The target was a nuclear transport factor 2 family protein from Pseudomonadota, possibly just one domain of it. The site combined strands, loops and a short stretch of helix, with many aromatic and aliphatic side chains among a few charged ones.

Target sequence: MNEAEIRAFAVDWYRKLDLHVDVAQLFPMLVSSGLEFALPEGALTTREAFAAWYAGGSVDSRAFPGVINIFFDEVHTVTHVDVSGPAERRLVNVVVNWQARRWYPPAPHSQWIGFDAFQRWEMVGDATTGGPVIARYVVDELRPMPGSPPL

The binder was a 126-residue nanobody, which started as: EVQLVESGGGLVQAGDSLRLSCTASGRTLSRLNVAWFRQAPGKEREFVSVIKQFYGYTDYADSVRGRFSISADSAKNTVYLQMNSLKPEDTAVYYCAVVELTSSLRPDYEQFDYHWGQGTQVTVSS

Modelled complex:
Amino acid sequence: MNEAEIRAFAVDWYRKLDLHVDVAQLFPMLVSSGLEFALPEGALTTREAFAAWYAGGSVDSRAFPGVINIFFDEVHTVTHVDVSGPAERRLVNVVVNWQARRWYPPAPHSQWIGFDAFQRWEMVGDATTGGPVIARYVVDELRPMPGSPPL
Amino acid sequence: EVQLVESGGGLVQAGDSLRLSCTASGRTLSRLNVAWFRQAPGKEREFVSVIKQFYGYTDYADSVRGRFSISADSAKNTVYLQMNSLKPEDTAVYYCAVVELTSSLRPDYEQFDYHWGQGTQVTVSS
């Protein structure tokens, strides 16, 4: 996987997230086993955990509505991609500007949020297609833009 | 490692209000899910409320919904439980805990229960 392919993957990944696509469209971009999404609040280590977090389900023994039902009008803009490491497991630094409106009832109003997200990915070739997939996704920092609520 | 300190408990009459505080050191609470639990004598510890501050999401046990309100002050690294219209049934030791997403999708407050020291006692007399 070269840098151009990984940048195209990152743009496609965030476009799909912004459109709130069905989670089945995201699964081909994820490794089938050994997945790790290291979010600020903890890790998601299965596709089922990812799906519950994304679209809703039981997370942390309580019903969770899923982030697609909390964050609206999302825009992710990839501002930096840096690729290193061996061809079989690429190390990728990704910076993305993320903006959205956050709202879930009974909150009386929506709230704009904006962050620059500093991330490290590990990417491998899919066992079936050979195409790139995410194995590990680490959010190191969410830096609030001026006017955004802090984390 | 996170350390949590509960405060604000006391003796009150039915219908009164109290505000409990949960202050953290070691980690920033705004990046974490924080829950309140309570334990009455002879009963199992039960869930009261959770805040997932990043998501702007809160939830409550049915027994307290509409009477209790969870909130946060990120500048003070503190989560609050505002308890209104208190009833004798609310009498318990109240504990706060950090709740993480895990590989099992269950909150595992046992990873953080070492900060469950004394809790804070709430006693509601009729």

Numbering runs sequentially along each chain, with no antibody scheme. All structures and binding effects here are model predictions, not experimental findings.

The first variant was R31S+Y55L+Y57S. In the binder's CDR1, R31 only grazed the target. In CDR2, Y55 hydrogen-bonded to target E41 and W53 and lay against F64, V67, I70 and F71, while Y57 bonded to the target's A63 backbone and touched P65 and Y104. Against the starting design, the prediction came out worse. No reliable pose emerged. Losing both tyrosines plausibly cost packing and hydrogen bonds, though no single substitution could be blamed.

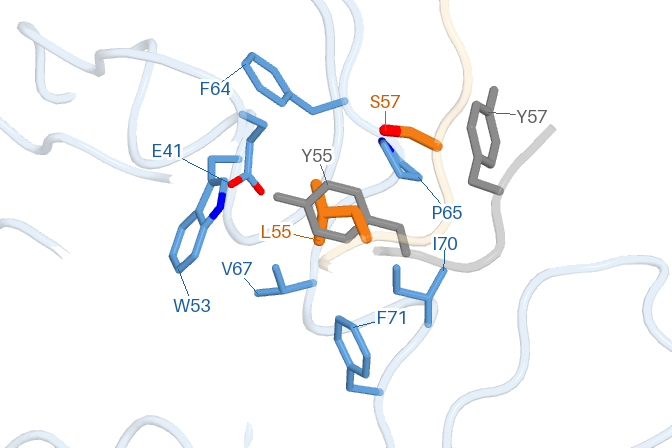
Y55L and Y57S near target E41, W53, F64 and P65, with old side chains in gray, new ones in orange and target residues in blue. Only one of the repeated predictions is pictured each time, with dashes for its possible hydrogen bonds; the text counts only contacts that most of the models share.

Next came L32W+S103R+P107F. Binder S103, in CDR3, rested on target T45, while L32 and P107 had no lasting contact. For predicted binding, the combination was detrimental. The model could not place it confidently, perhaps because three larger side chains disturbed the loops.

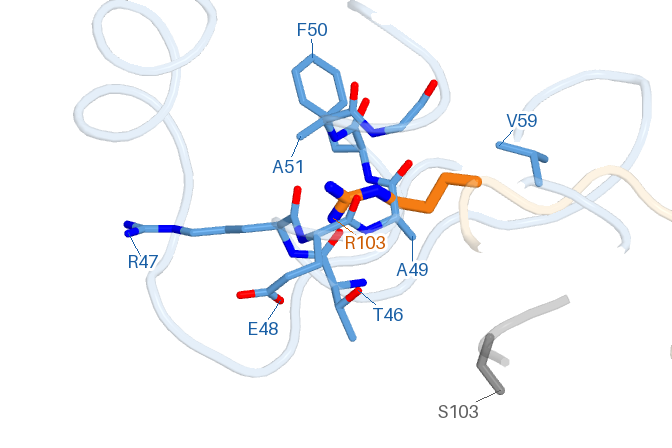
S103R overlaid on the earlier pose, near target T46, R47, E48 and A49.

Y55F removed only the hydroxyl of the binder tyrosine that bonded to target E41 and W53. This variant was predicted to lose affinity, and it had no dependable pose. Since the ring remained, the result suggested that the position needed a polar tip as well as hydrophobic bulk.

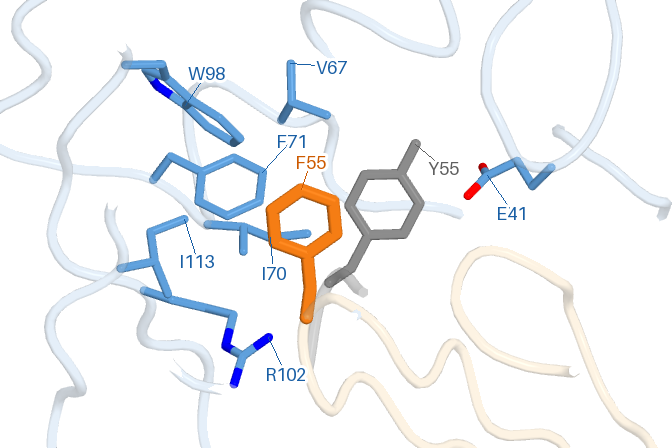
Y55F overlaid on the earlier pose, among target E41, V67, I70 and F71.

L101Y changed a CDR3 leucine that leaned on target E41 and V59. Compared with the running best, still the starting design, it was computed to be worse. Its placement was uncertain, and a long, rigid ring may have fitted the leucine's space poorly.

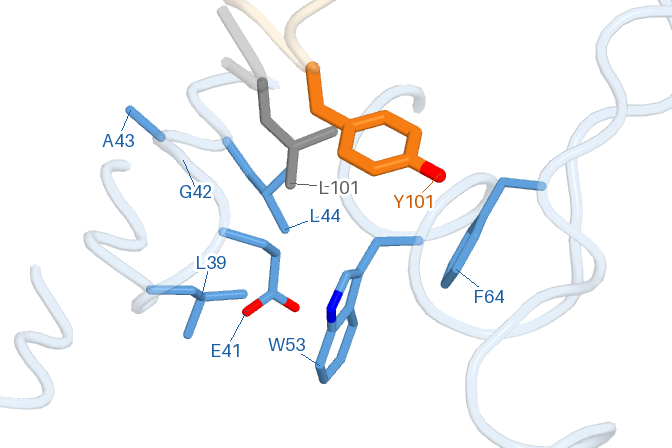
L101Y beside target L39, E41, L44 and W53.

L101I+S103G+R106S changed that leucine again, along with the binder serine on target T45 and an arginine with no regular partner. The modelled effect on binding was unfavorable, with no trustworthy pose. Isoleucine's branching near the backbone or glycine's flexibility could have unsettled CDR3, but the effects were not separable.

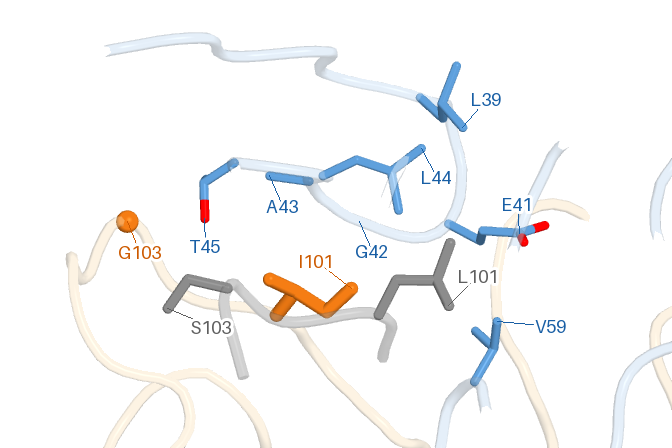
L101I and S103G overlaid on the earlier pose, along target E41 to T45.

L105A shortened a CDR3 leucine that made no consistent target contact. The variant was expected to gain affinity, and it became the running best. The alanine made no steady contact either, but neighboring binder R106 now lay against target R62. Any benefit was probably indirect, through the way the loop sat.

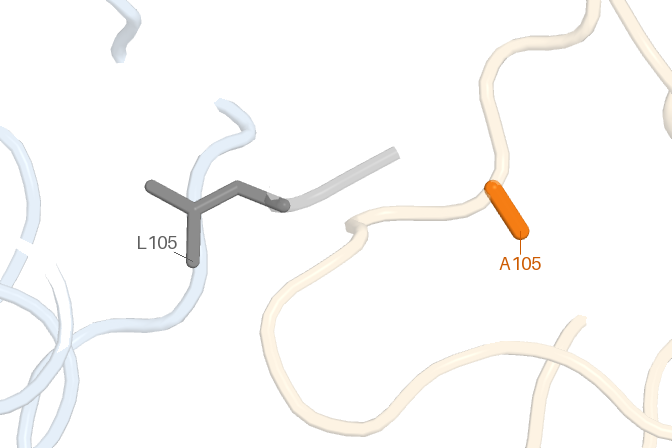
L105A with the old binder overlaid on the new pose, and no target residue close enough to draw.

L101K replaced the binder leucine, which by then touched target E41 and L44. Against the running best, the prediction was far worse, and no convincing complex formed. Lysine might seem a natural partner for E41, but the position apparently suited a compact nonpolar group better than a charge.

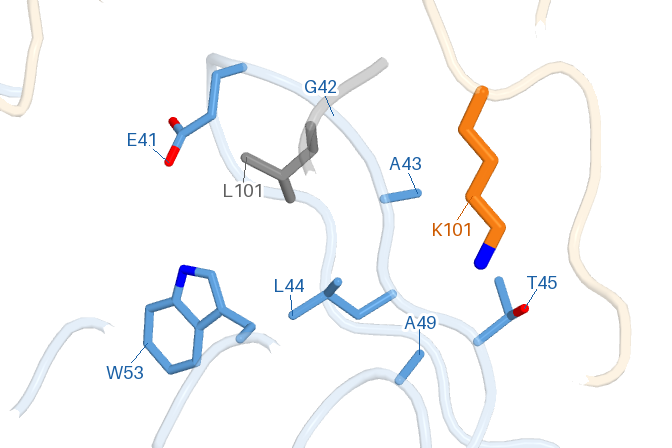
L101K overlaid on the earlier pose, near target E41, L44 and W53.

In T102A+F112Y, binder T102 had rested on target L44, while F112 had no stable contact. As far as modelled binding went, the pair was strongly detrimental. The pose was unresolved. Trimming the threonine may have removed useful packing, although that was not tested alone.

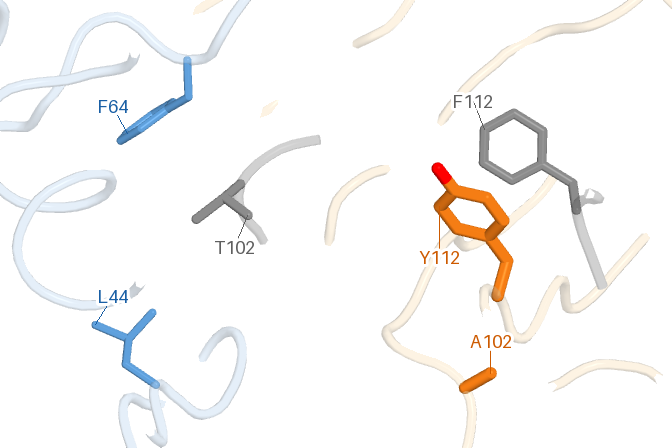
T102A and F112Y overlaid on the earlier pose, with target L44 and F64.

F54W+S104I enlarged two binder residues. F54, in CDR2, nestled among target F71, W98, L142 and L151, with its backbone bonded to R102, and S104 brushed target R62 and A63. The variant was predicted to lose a great deal of affinity and could not be placed reliably. Tryptophan may have overfilled that hydrophobic pocket, but the isoleucine could also have contributed.

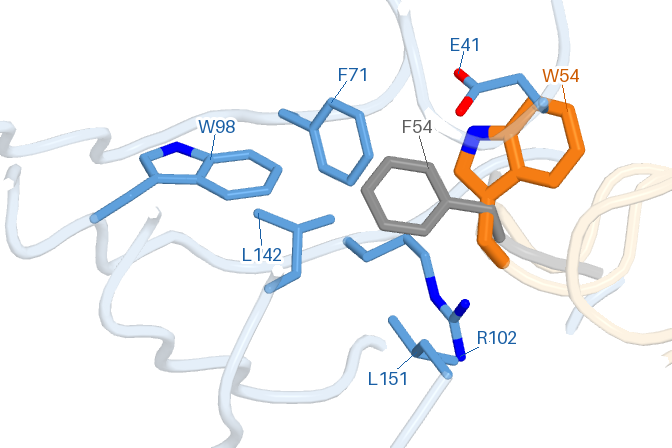
F54W overlaid on the earlier pose, among target F71, W98, L142 and L151.

R31F+F112Y changed the binder arginine that skimmed target P40 and E41, plus the noncontacting F112. It was computed to be far better than the running best and took its place. F31 packed against target P40, E41, L142 and L151, whereas Y112 made no steady contact. Binder S30 and S74 also engaged target L151, and binder Y55 gained contact with target Y104 while losing its W53 hydrogen bond. An aromatic ring covering a largely nonpolar patch was the likeliest explanation, though neither substitution was isolated.

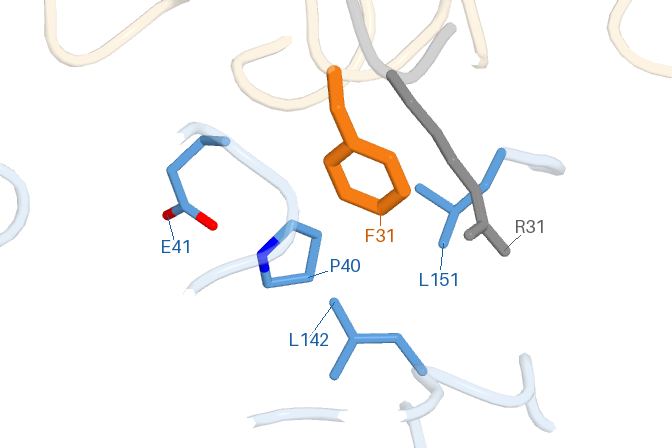
R31F beside target P40, E41, L142 and L151.

E100R reversed the charge of a CDR3 residue lying against target G42. For predicted binding, this was very harmful. The arginine found no lasting partner and the pose shifted. Binder L101 and T102 picked up some packing on target W53 but lost their backbone hydrogen bonds to E41, suggesting that the glutamate had helped hold the loop in register.

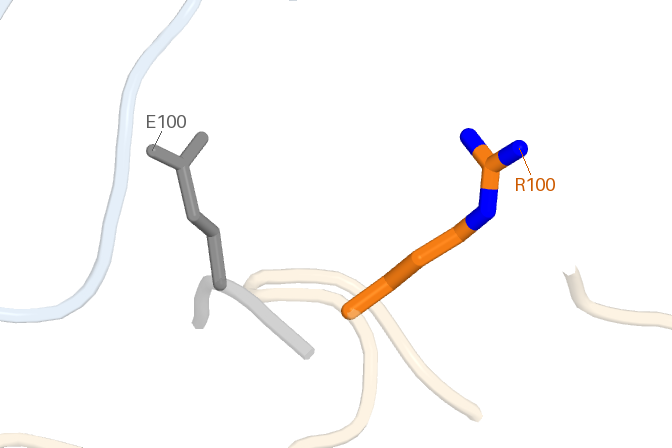
E100R with the old binder overlaid on the new pose, and no target residue within drawing range.

E100R+R106F combined that reversal with a change at binder R106, which had no steady contact in the running best. This variant was expected to lose much affinity. F106 reached target F64, but the pose moved, and binder F31, F54 and T102 lost contacts with target E41. E100R had done comparable harm alone, so it was the probable cause.

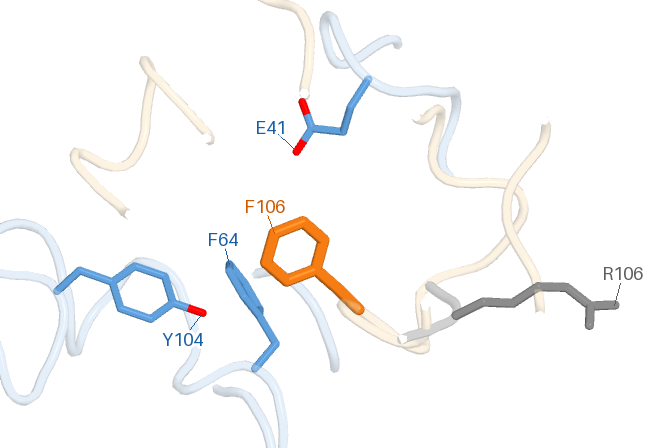
R106F with the old binder overlaid on the new pose, near target E41, F64 and Y104.

Y57I replaced the CDR2 tyrosine resting on target Y104. Relative to the running best, the computed result was worse. Isoleucine touched target P65, I70 and Y104, but the binder shifted, losing the contact of its F54 with target E41 and the bond from its S74 to target L151. The flat ring may have seated the binder better, despite the isoleucine's additional neighbors.

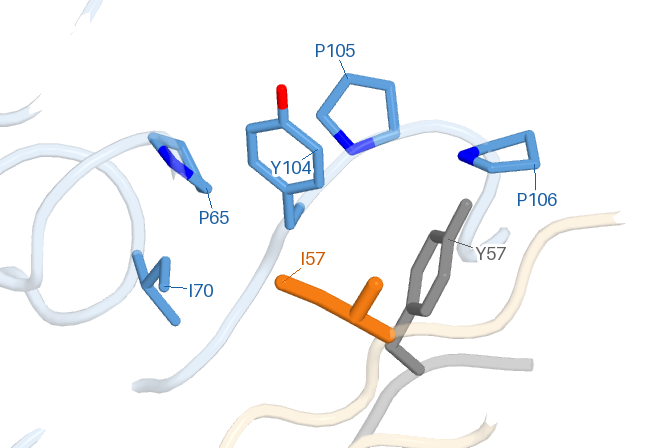
Y57I near target P65, I70, Y104, P105 and P106.

S103D+S104A+R106F altered three CDR3 residues, of which only S104 even brushed the target, at F64. In terms of predicted binding, the set was beneficial, and it became the running best. D103 hydrogen-bonded to the side chain and backbone of target T45 and touched L44 and A49. F106 packed on target A52, W53 and F64, while A104 made no regular contact. Binder L101 gained a backbone bond to target A43 as T102 lost its bond to E41. A polar anchor and extra aromatic packing probably helped, but their shares were unknown.

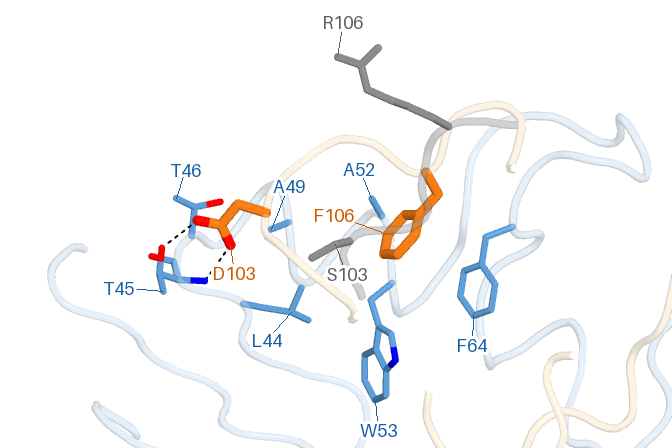
S103D and R106F with the old binder overlaid on the new pose, near target T45, A49, A52, W53 and F64.

L101G+Y109R changed two more CDR3 residues. L101 now bonded backbone to backbone with target E41 and A43 and touched G42, L44 and W53, and Y109 lay against target R62. The variant was predicted to lose substantial affinity. Glycine only grazed target G42 and A43, and R109 had no stable partner. Lost leucine packing, a looser backbone and repulsion from target R62 were all plausible contributors.

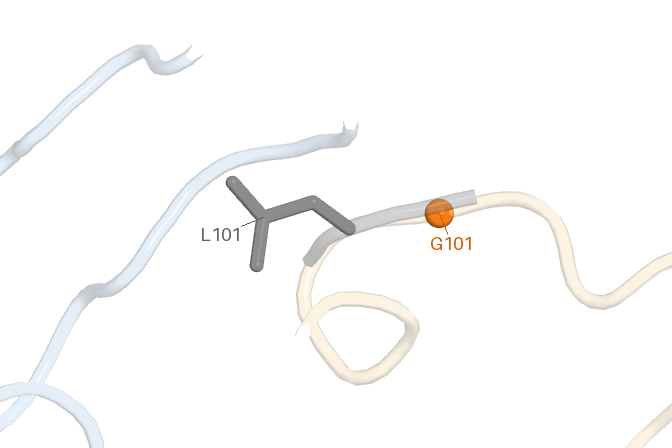
L101G with the old binder overlaid on the new pose, and no target residue near enough to show.

In G56L+Y57S+Y109F, binder G56 had lightly touched target R102, Y104 and A107, Y57 had covered target Y104, P105 and P106, and Y109 had met target R62. The prediction was far worse than for the running best, with no credible pose. Leucine may have strained the CDR2 turn while serine gave up the ring's packing, but the cause remained open.

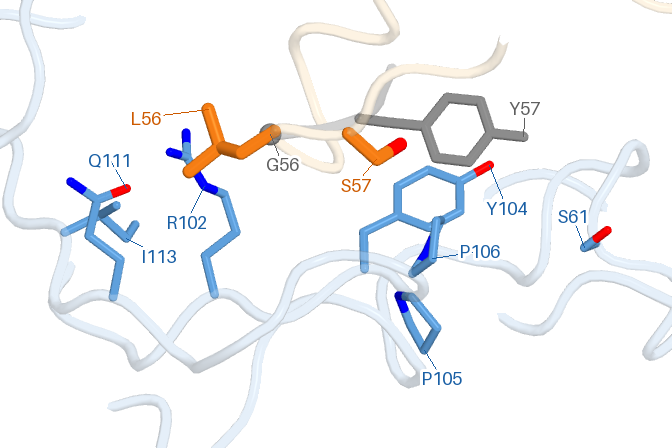
G56L and Y57S overlaid on the earlier pose, near target R102, Y104, P105 and P106.

The best design overall therefore carried R31F+S103D+S104A+L105A+R106F+F112Y. It was predicted to bind far better than the start, with a confidently modelled interface.

Final sequence: EVQLVESGGGLVQAGDSLRLSCTASGRTLSFLNVAWFRQAPGKEREFVSVIKQFYGYTDYADSVRGRFSISADSAKNTVYLQMNSLKPEDTAVYYCAVVELTDAAFPDYEQYDYHWGQGTQVTVSS

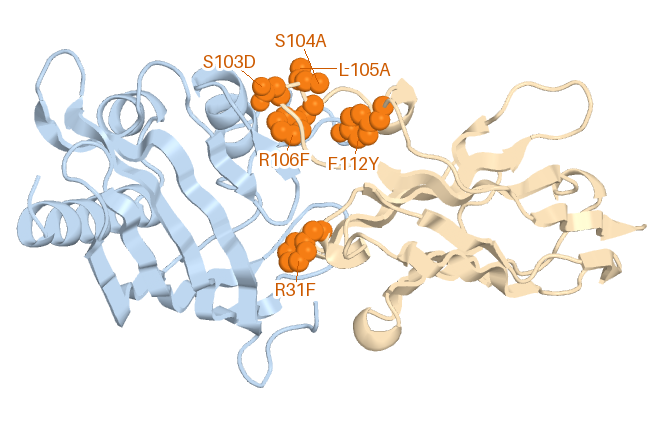
The whole final complex, with the target in pale blue, the binder in pale orange and the side chains that differ from the start as orange spheres.

Taken together, the predictions favored an aromatic core on the binder: phenylalanines at 31 and 54 against the target's hydrophobic patch around L142 and L151, tyrosine at 55 with its hydroxyl available to target E41, and tyrosine at 57 over target Y104 to P106. In CDR3 they favored glutamate at 100, leucine at 101 with its backbone paired to target E41 and A43, and a small residue at 105. Aspartate at 103, facing target T45, and phenylalanine at 106, on target W53 and F64, were favored as part of a set. Binder D108 and E110 formed salt bridges with target R62, though neither was varied.

The predictions argued against a positive charge at binder 100 or 101, against the other replacements tried for L101, and against giving up either CDR2 tyrosine. With less certainty, they also disfavored extra bulk at 54 or 56. New contacts tended to pay off only when the binder kept its overall pose.